# Side-chain swaps in a minibinder for a Prevotella DUF600 protein

Our target is a DUF600 family protein from Prevotella: MTIDEIYEVIANGVVACLSTEVWDKAVLYVQGDNTYVETTGIYECKGKTFNLNTHNIDTEVSFALMELHEITTAENSNQWNRATFTIFHDGNFNMEFQWDQELADEINSLS

Our starting binder has 78 residues: QNNPPQRNRIYYDKDNNLVFSLGDDEFKLRLIPGVPDSKKIAKKVLRRFTKRMRGLSPEEREKELQEEQEEYEKLAQQ

The two are predicted to dock like this:
Amino acid sequence: MTIDEIYEVIANGVVACLSTEVWDKAVLYVQGDNTYVETTGIYECKGKTFNLNTHNIDTEVSFALMELHEITTAENSNQWNRATFTIFHDGNFNMEFQWDQELADEINSLS
Amino acid sequence: QNNPPQRNRIYYDKDNNLVFSLGDDEFKLRLIPGVPDSKKIAKKVLRRFTKRMRGLSPEEREKELQEEQEEYEKLAQQ
């Protein structure tokens, strides 16, 4: 998949987790790498925060995130094990990547 | 009510399983090691399963998972 196709899959999957047509923004919190993806999320409506229905998120989102990790960490230049995907009702979105050292240490202790 | 955040996980474990969430439950699809495209076949099977099974009881999901496990093994050996 291209990166644009990956983001389209993620965006569509996050919007599908909304149970309302009235919302301002939705946020997907990602933890993982190319073999493990864990997601939780929230959405905001008129200053109030609600849980996103990520229990039933399309598995295509999780596979797209694994592929994104492979693409973005190739060449070892942009390590991440957390990501924050934000989408607004108007269709604009962004992705921010983070490194959580405690998570990395926990994973290394399991291998 | 604001409940705890709903979590979804999908991952490959150390015993060659694809582990995935559906609601509050986790399921395993056993993979055959050393088969080319094994993970690709598993993804295809899982996509069919999770889309079709969201409305089923846990017992019905386990029965359908067994059938999908058999389908994965059939496709992986072709």

The site has a strand edge at Val37 and Thr39, a loop from Leu52 to Asp58, and a helix bearing Glu60, Phe63 and Met66. The binder lays its first strand along that edge and its first helix against the target's helix.

Every structure and outcome here is a model's prediction, not a measurement. We swap only binder residues, comparing each mutant with the reference, our best design so far.

## K43Q

We begin in the binder's helix, where Lys43 rests on the target's Phe63. Predicted binding of K43Q versus the reference: stronger. We keep it.

Gln43 still meets Phe63. Elsewhere, binder Gly23 gains a hydrogen bond to target Asn56 and binder Arg54 a salt bridge to Asp58, while some helix packing is lost. The benefit may be indirect.

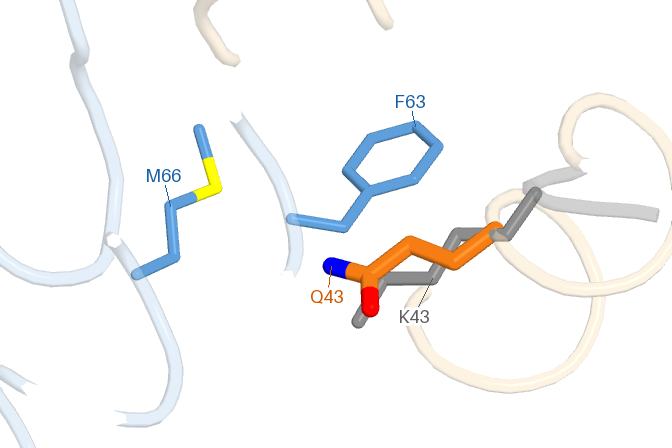
K43Q beside Phe63 and Met66, with the old side chain gray, the new one orange and target residues blue. Dashes in these pictures mark polar contacts in a single prediction; the text follows the consensus of the predictions, so the two can differ.

## P4E/R47I/K51R/E62K

Pro4's backbone bonds to target Asn51, and Arg47 only grazes target Thr59 and Glu60. Binder Lys51 and Glu62 have no lasting partners. Under these swaps, predicted binding is better, and all four carry forward.

Ile47 packs against Glu60 and Phe63, and Arg51 pairs with Asp58 and Glu60, although Arg54 loses its bridge. Glu4 keeps the backbone bond; Lys62 stays unengaged. A hydrophobe beside the ring and a positive charge between acids plausibly help, but neither is tested alone.

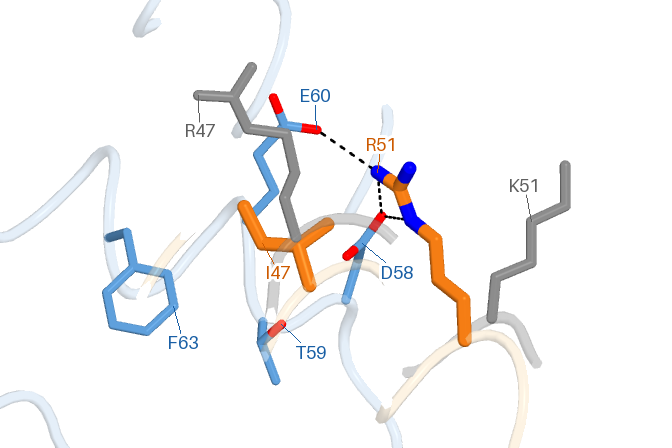
R47I and K51R near target Asp58, Glu60 and Phe63.

## P5A/R7W/I10E/L18E

Pro5 brushes target Asn51, and Arg7 forms a salt bridge with Glu38. Ile10 and Leu18 both cover target Phe63. Relative to the reference, this mutant greatly weakens the predicted association.

No reliable pose emerges. Burying acids against an aromatic ring is probably costly, as losing the bridge may be.

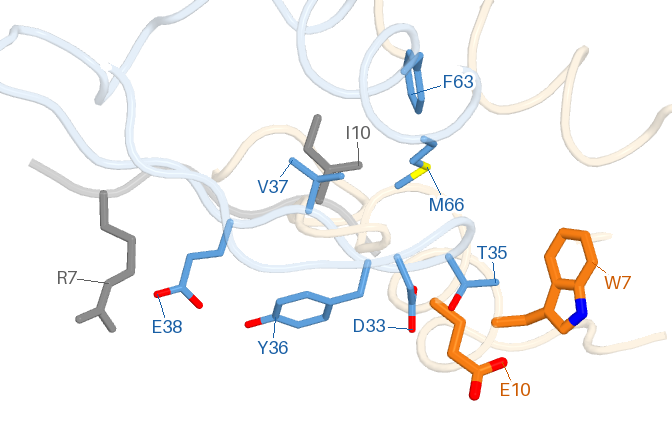
R7W and I10E overlaid on the reference pose, near target Val37, Glu38 and Phe63.

## Q43K

Now we restore lysine where Gln43 touches target Phe63. Predicted binding versus the reference: about equivalent, so glutamine stays.

Lysine makes the same contact. Glutamine's earlier advantage apparently depends on context, and the contacts don't explain it.

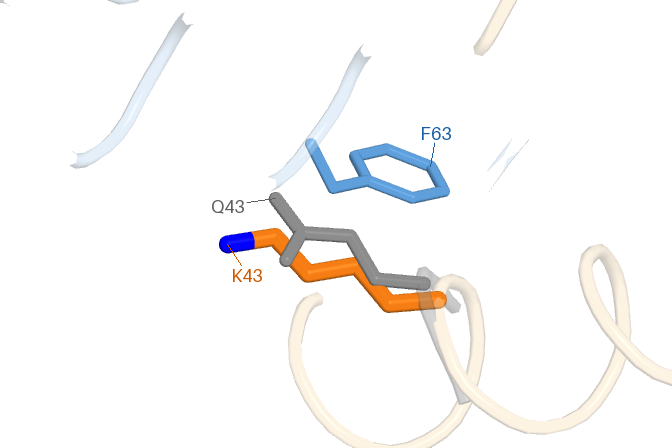
Q43K beside target Phe63.

## Q6Y

Gln6 lies against target Asn53 and His55, hydrogen bonding to that loop's backbone. Under Q6Y, modelled binding is essentially unaffected, and we retain Gln6.

Tyrosine gives up the side-chain bonds but reaches target Asn51, while binder Asn8 gains contact with Thr54. These changes may cancel.

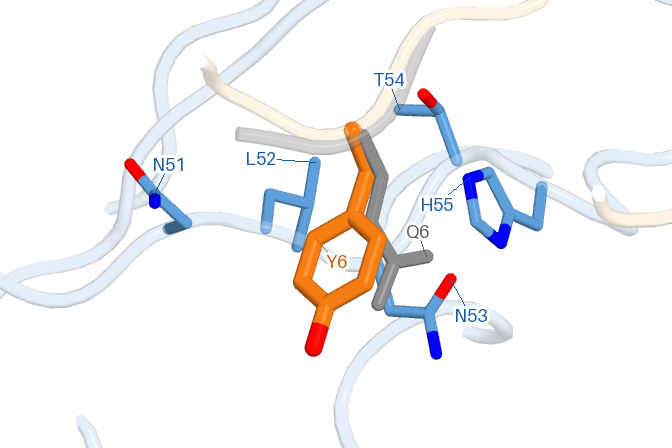
Q6Y along the target from Asn51 to His55.

## K14R/L18F/D24H/Q43H

Lys14 has no regular partner, Leu18 and Gln43 touch target Phe63, and Asp24 hydrogen bonds to target His55. Relative to the reference, these swaps weaken the predicted association.

Phe18 and His43 still reach Phe63, but His24 merely leans on His55. Binder Ile10 loses Ser62, and Tyr12 loses Met66. Perhaps the added rings crowd the helix face.

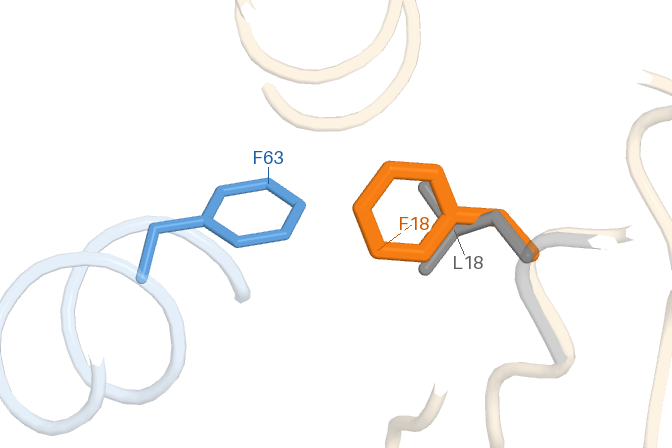
L18F against target Phe63.

## N8D/Y11V/Q43Y/R51K

Asn8 pairs with target Thr39 and bonds to His55's backbone. Tyr11 touches target Tyr36, Gln43 touches Phe63, and Arg51 bridges Asp58 and Glu60. Predicted binding versus the reference: far weaker.

The model cannot place this mutant confidently. Aspartate lacks asparagine's hydrogen-bond donor and adds charge near an acidic patch, making it one suspect among several.

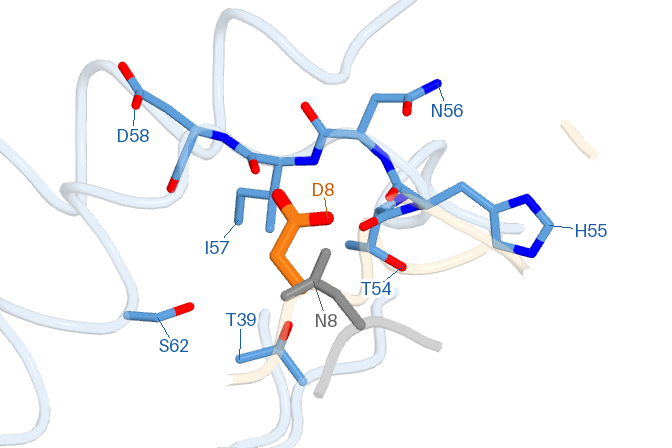
N8D overlaid on the reference pose, near target Thr39, His55 and Asp58.

## P5L/Q6L/Q43I/I47H

Pro5 skims target Asn51, Gln6 bonds to the target's loop, and Gln43 and Ile47 share Phe63. Under these swaps, computed binding is much worse.

We get no trustworthy pose. Tyrosine was tolerated at position 6, so losing glutamine's bonds is unlikely to explain everything; a more polar residue at 47 may contribute.

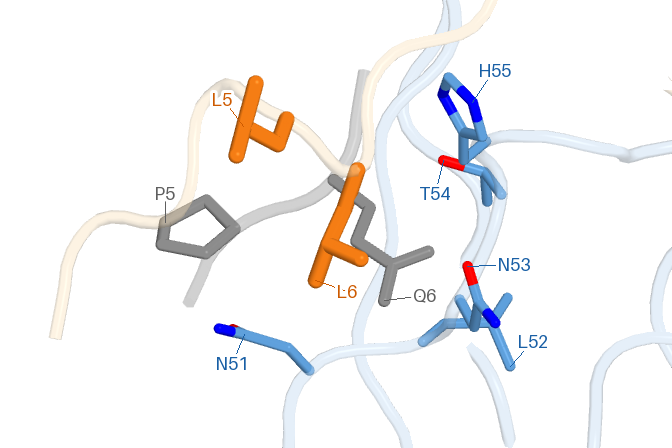
P5L and Q6L by target Asn51, Asn53 and His55.

## R7L/Q43Y

Arg7 lies across target Thr40 and pairs with Glu38, while Gln43 meets Phe63. Relative to the reference, this pair sharply weakens the predicted association.

The pose is again uncertain. Both mutants lacking Arg7 fare badly, suggesting its bridge matters. But so do both carrying Tyr43, and we cannot separate the causes.

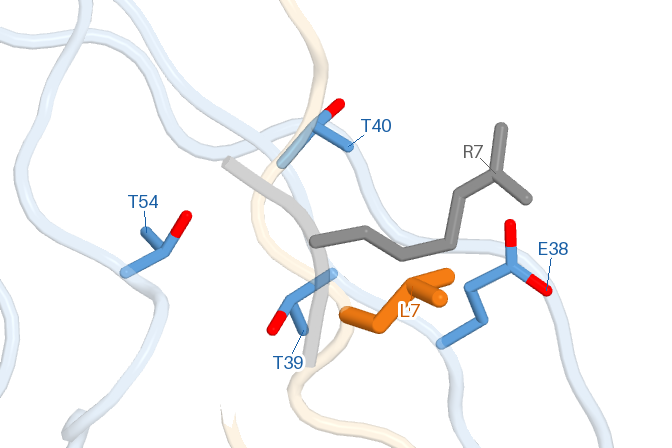
R7L overlaid on the reference pose, beside target Glu38 and Thr40.

## Y11H/R54L

Tyr11 packs against target Tyr36, and binder Arg54 bonds to Asn56's backbone. Predicted binding versus the reference: weaker.

Both replacements touch the same partners, but leucine cannot make that hydrogen bond. Binder Gly23 also loses its bond to His55, while Arg9 gains a bridge to Glu38. A looser grip on the loop, or the smaller ring, could be responsible.

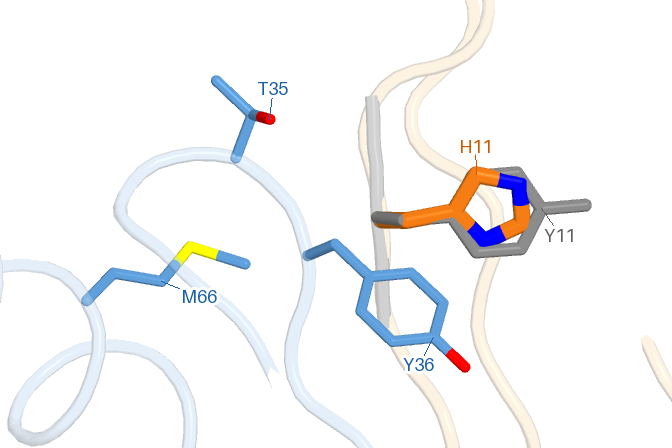
Y11H near target Thr35, Tyr36 and Met66.

## E4T/R9Y

Glu4's backbone bonds to target Asn51, and Arg9 spans Tyr36 and Glu38. Under E4T/R9Y, predicted binding is about unchanged, so the reference stands.

Thr4 preserves the bond, and Tyr9 touches only Glu38. Binder Ile47 gains Thr59 as Ile10 loses Ser62. Arg9's charge seems dispensable.

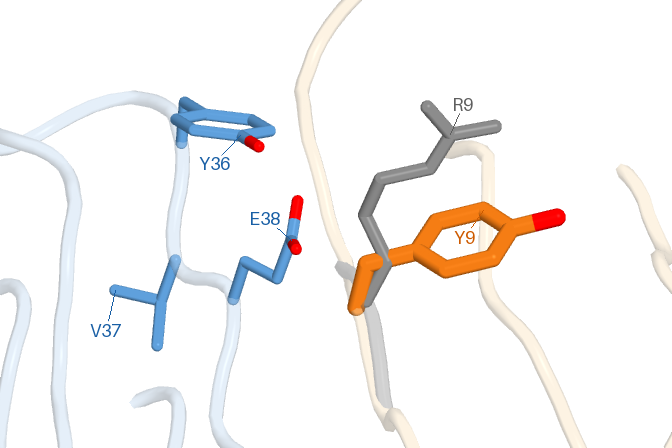
R9Y beside target Tyr36 and Glu38.

## I10V/D25H

Ile10 pairs with target Val37 and packs against Ser62 and Phe63; Asp25 makes no persistent contact. Relative to the reference, these swaps strengthen the predicted association, and we adopt both.

Val10 keeps those contacts and adds Met66, while His25 remains unengaged. Binder Asn8 gains a bond to Thr54, and Asp24 loses its bond to His55. The smaller hydrophobe may seat better, though removing an acid could also help against this acidic target.

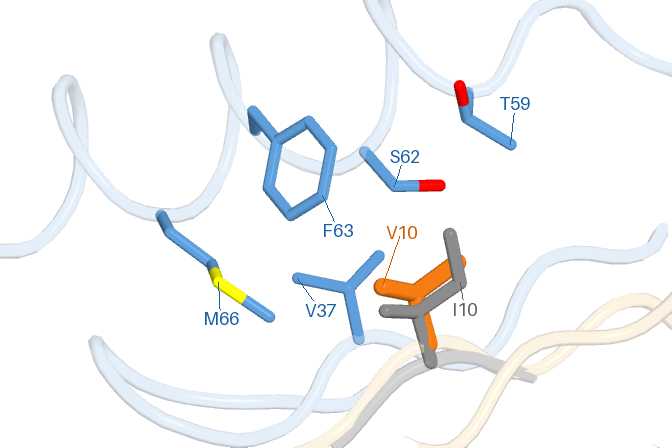
I10V among target Val37, Ser62, Phe63 and Met66.

## Q43E/R51F

Gln43 sits on target Phe63, and Arg51 bridges Asp58 and Glu60. Predicted binding versus the reference: weaker.

Glu43 still touches the ring, but Phe51 finds no stable partner. Losing the salt bridges is a likely cost, perhaps compounded by the added acid.

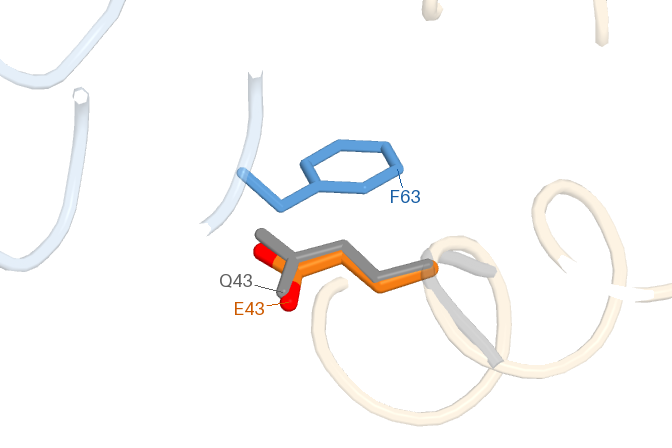
Q43E beside target Phe63.

## N8Y/R9K/Y11I/R54Q

Asn8 bonds to the backbone of target Thr39, Thr54 and His55. Arg9 and Tyr11 touch Tyr36, and Arg54 grazes Asn56 and Asp58. Under these swaps, modelled binding is far worse.

Tyr8 keeps the strand pairing and reaches target Thr59, but loses the loop hydrogen bonds, as does binder Gly23. Lys9 leaves Tyr36, Ile11 stays on it, and Gln54 remains marginal. The bulky ring may be prying the loop away.

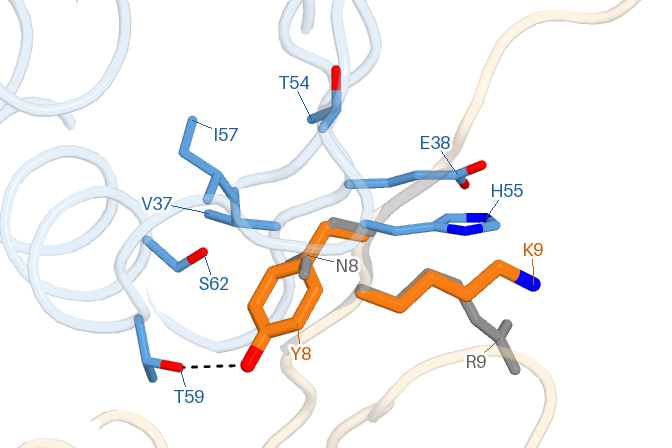
N8Y and R9K near target Glu38, Thr54, His55 and Thr59.

## Q43K

On the updated reference, we revisit Gln43, still against target Phe63. Lysine leaves the predicted association much as it was, and glutamine stays.

The contact persists, probably because either side chain can offer its methylene groups to the ring.

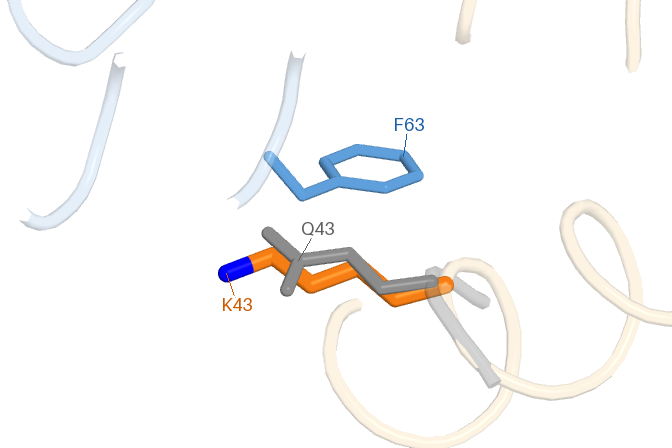
Q43K next to target Phe63.

## E4N/I47M

Glu4's backbone holds target Asn51, and Ile47 packs against Glu60 and Phe63. Predicted binding versus the reference: weaker.

Met47 keeps both partners, but binder Asn4 and Asn2 both let go of Asn51. A looser tail may be the reason, or methionine's greater flexibility.

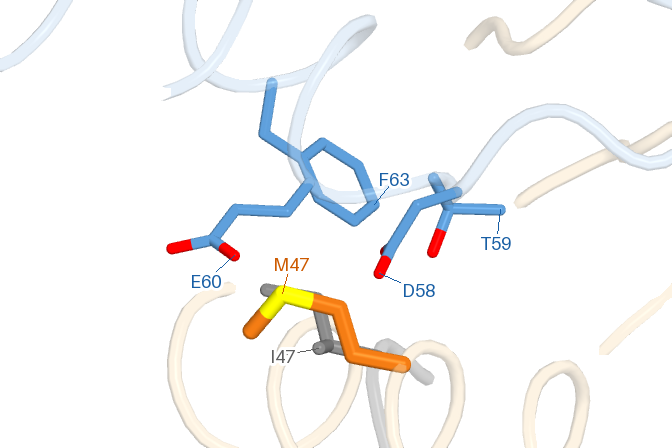
I47M near target Glu60 and Phe63.

## What this target wants

Our best design carries P4E/I10V/D25H/K43Q/R47I/K51R/E62K. It has a confidently modelled interface and is predicted to bind far better than the start.

Its sequence: QNNEPQRNRVYYDKDNNLVFSLGDHEFKLRLIPGVPDSKKIAQKVLIRFTRRMRGLSPEERKKELQEEQEEYEKLAQQ

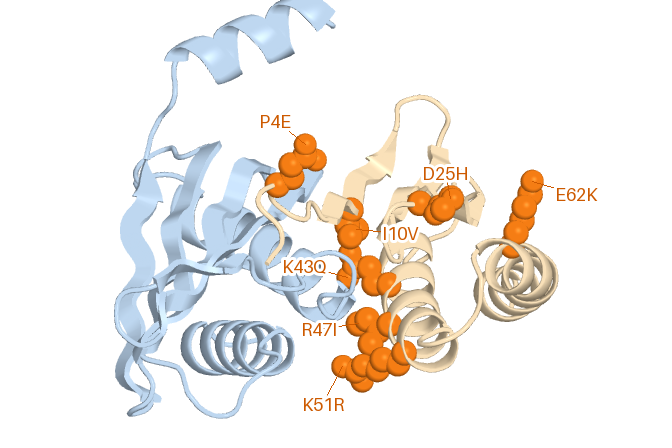
The final complex, target pale blue and binder pale orange, with side chains changed from the start as orange spheres.

The predictions favor a binder strand pairing through positions 8, 10 and 12 with target Thr39, Val37 and Thr35. Around target Phe63 they favor aliphatic side chains: Val10, Leu18, Leu46 and Ile47. Position 43 accepts glutamine or lysine.

They also favor binder Arg7 facing target Glu38, and Arg51 facing Asp58 and Glu60. Binder Asn8 and Gly23 hold the target's loop with hydrogen bonds, and the tail's backbone holds target Asn51. Positions 6 and 9 tolerate tyrosine.

The predictions discourage acids or extra rings around Phe63, replacing Asn8, and removing the arginines at 7 or 51. Those warnings come from combined swaps, so each remains an inference.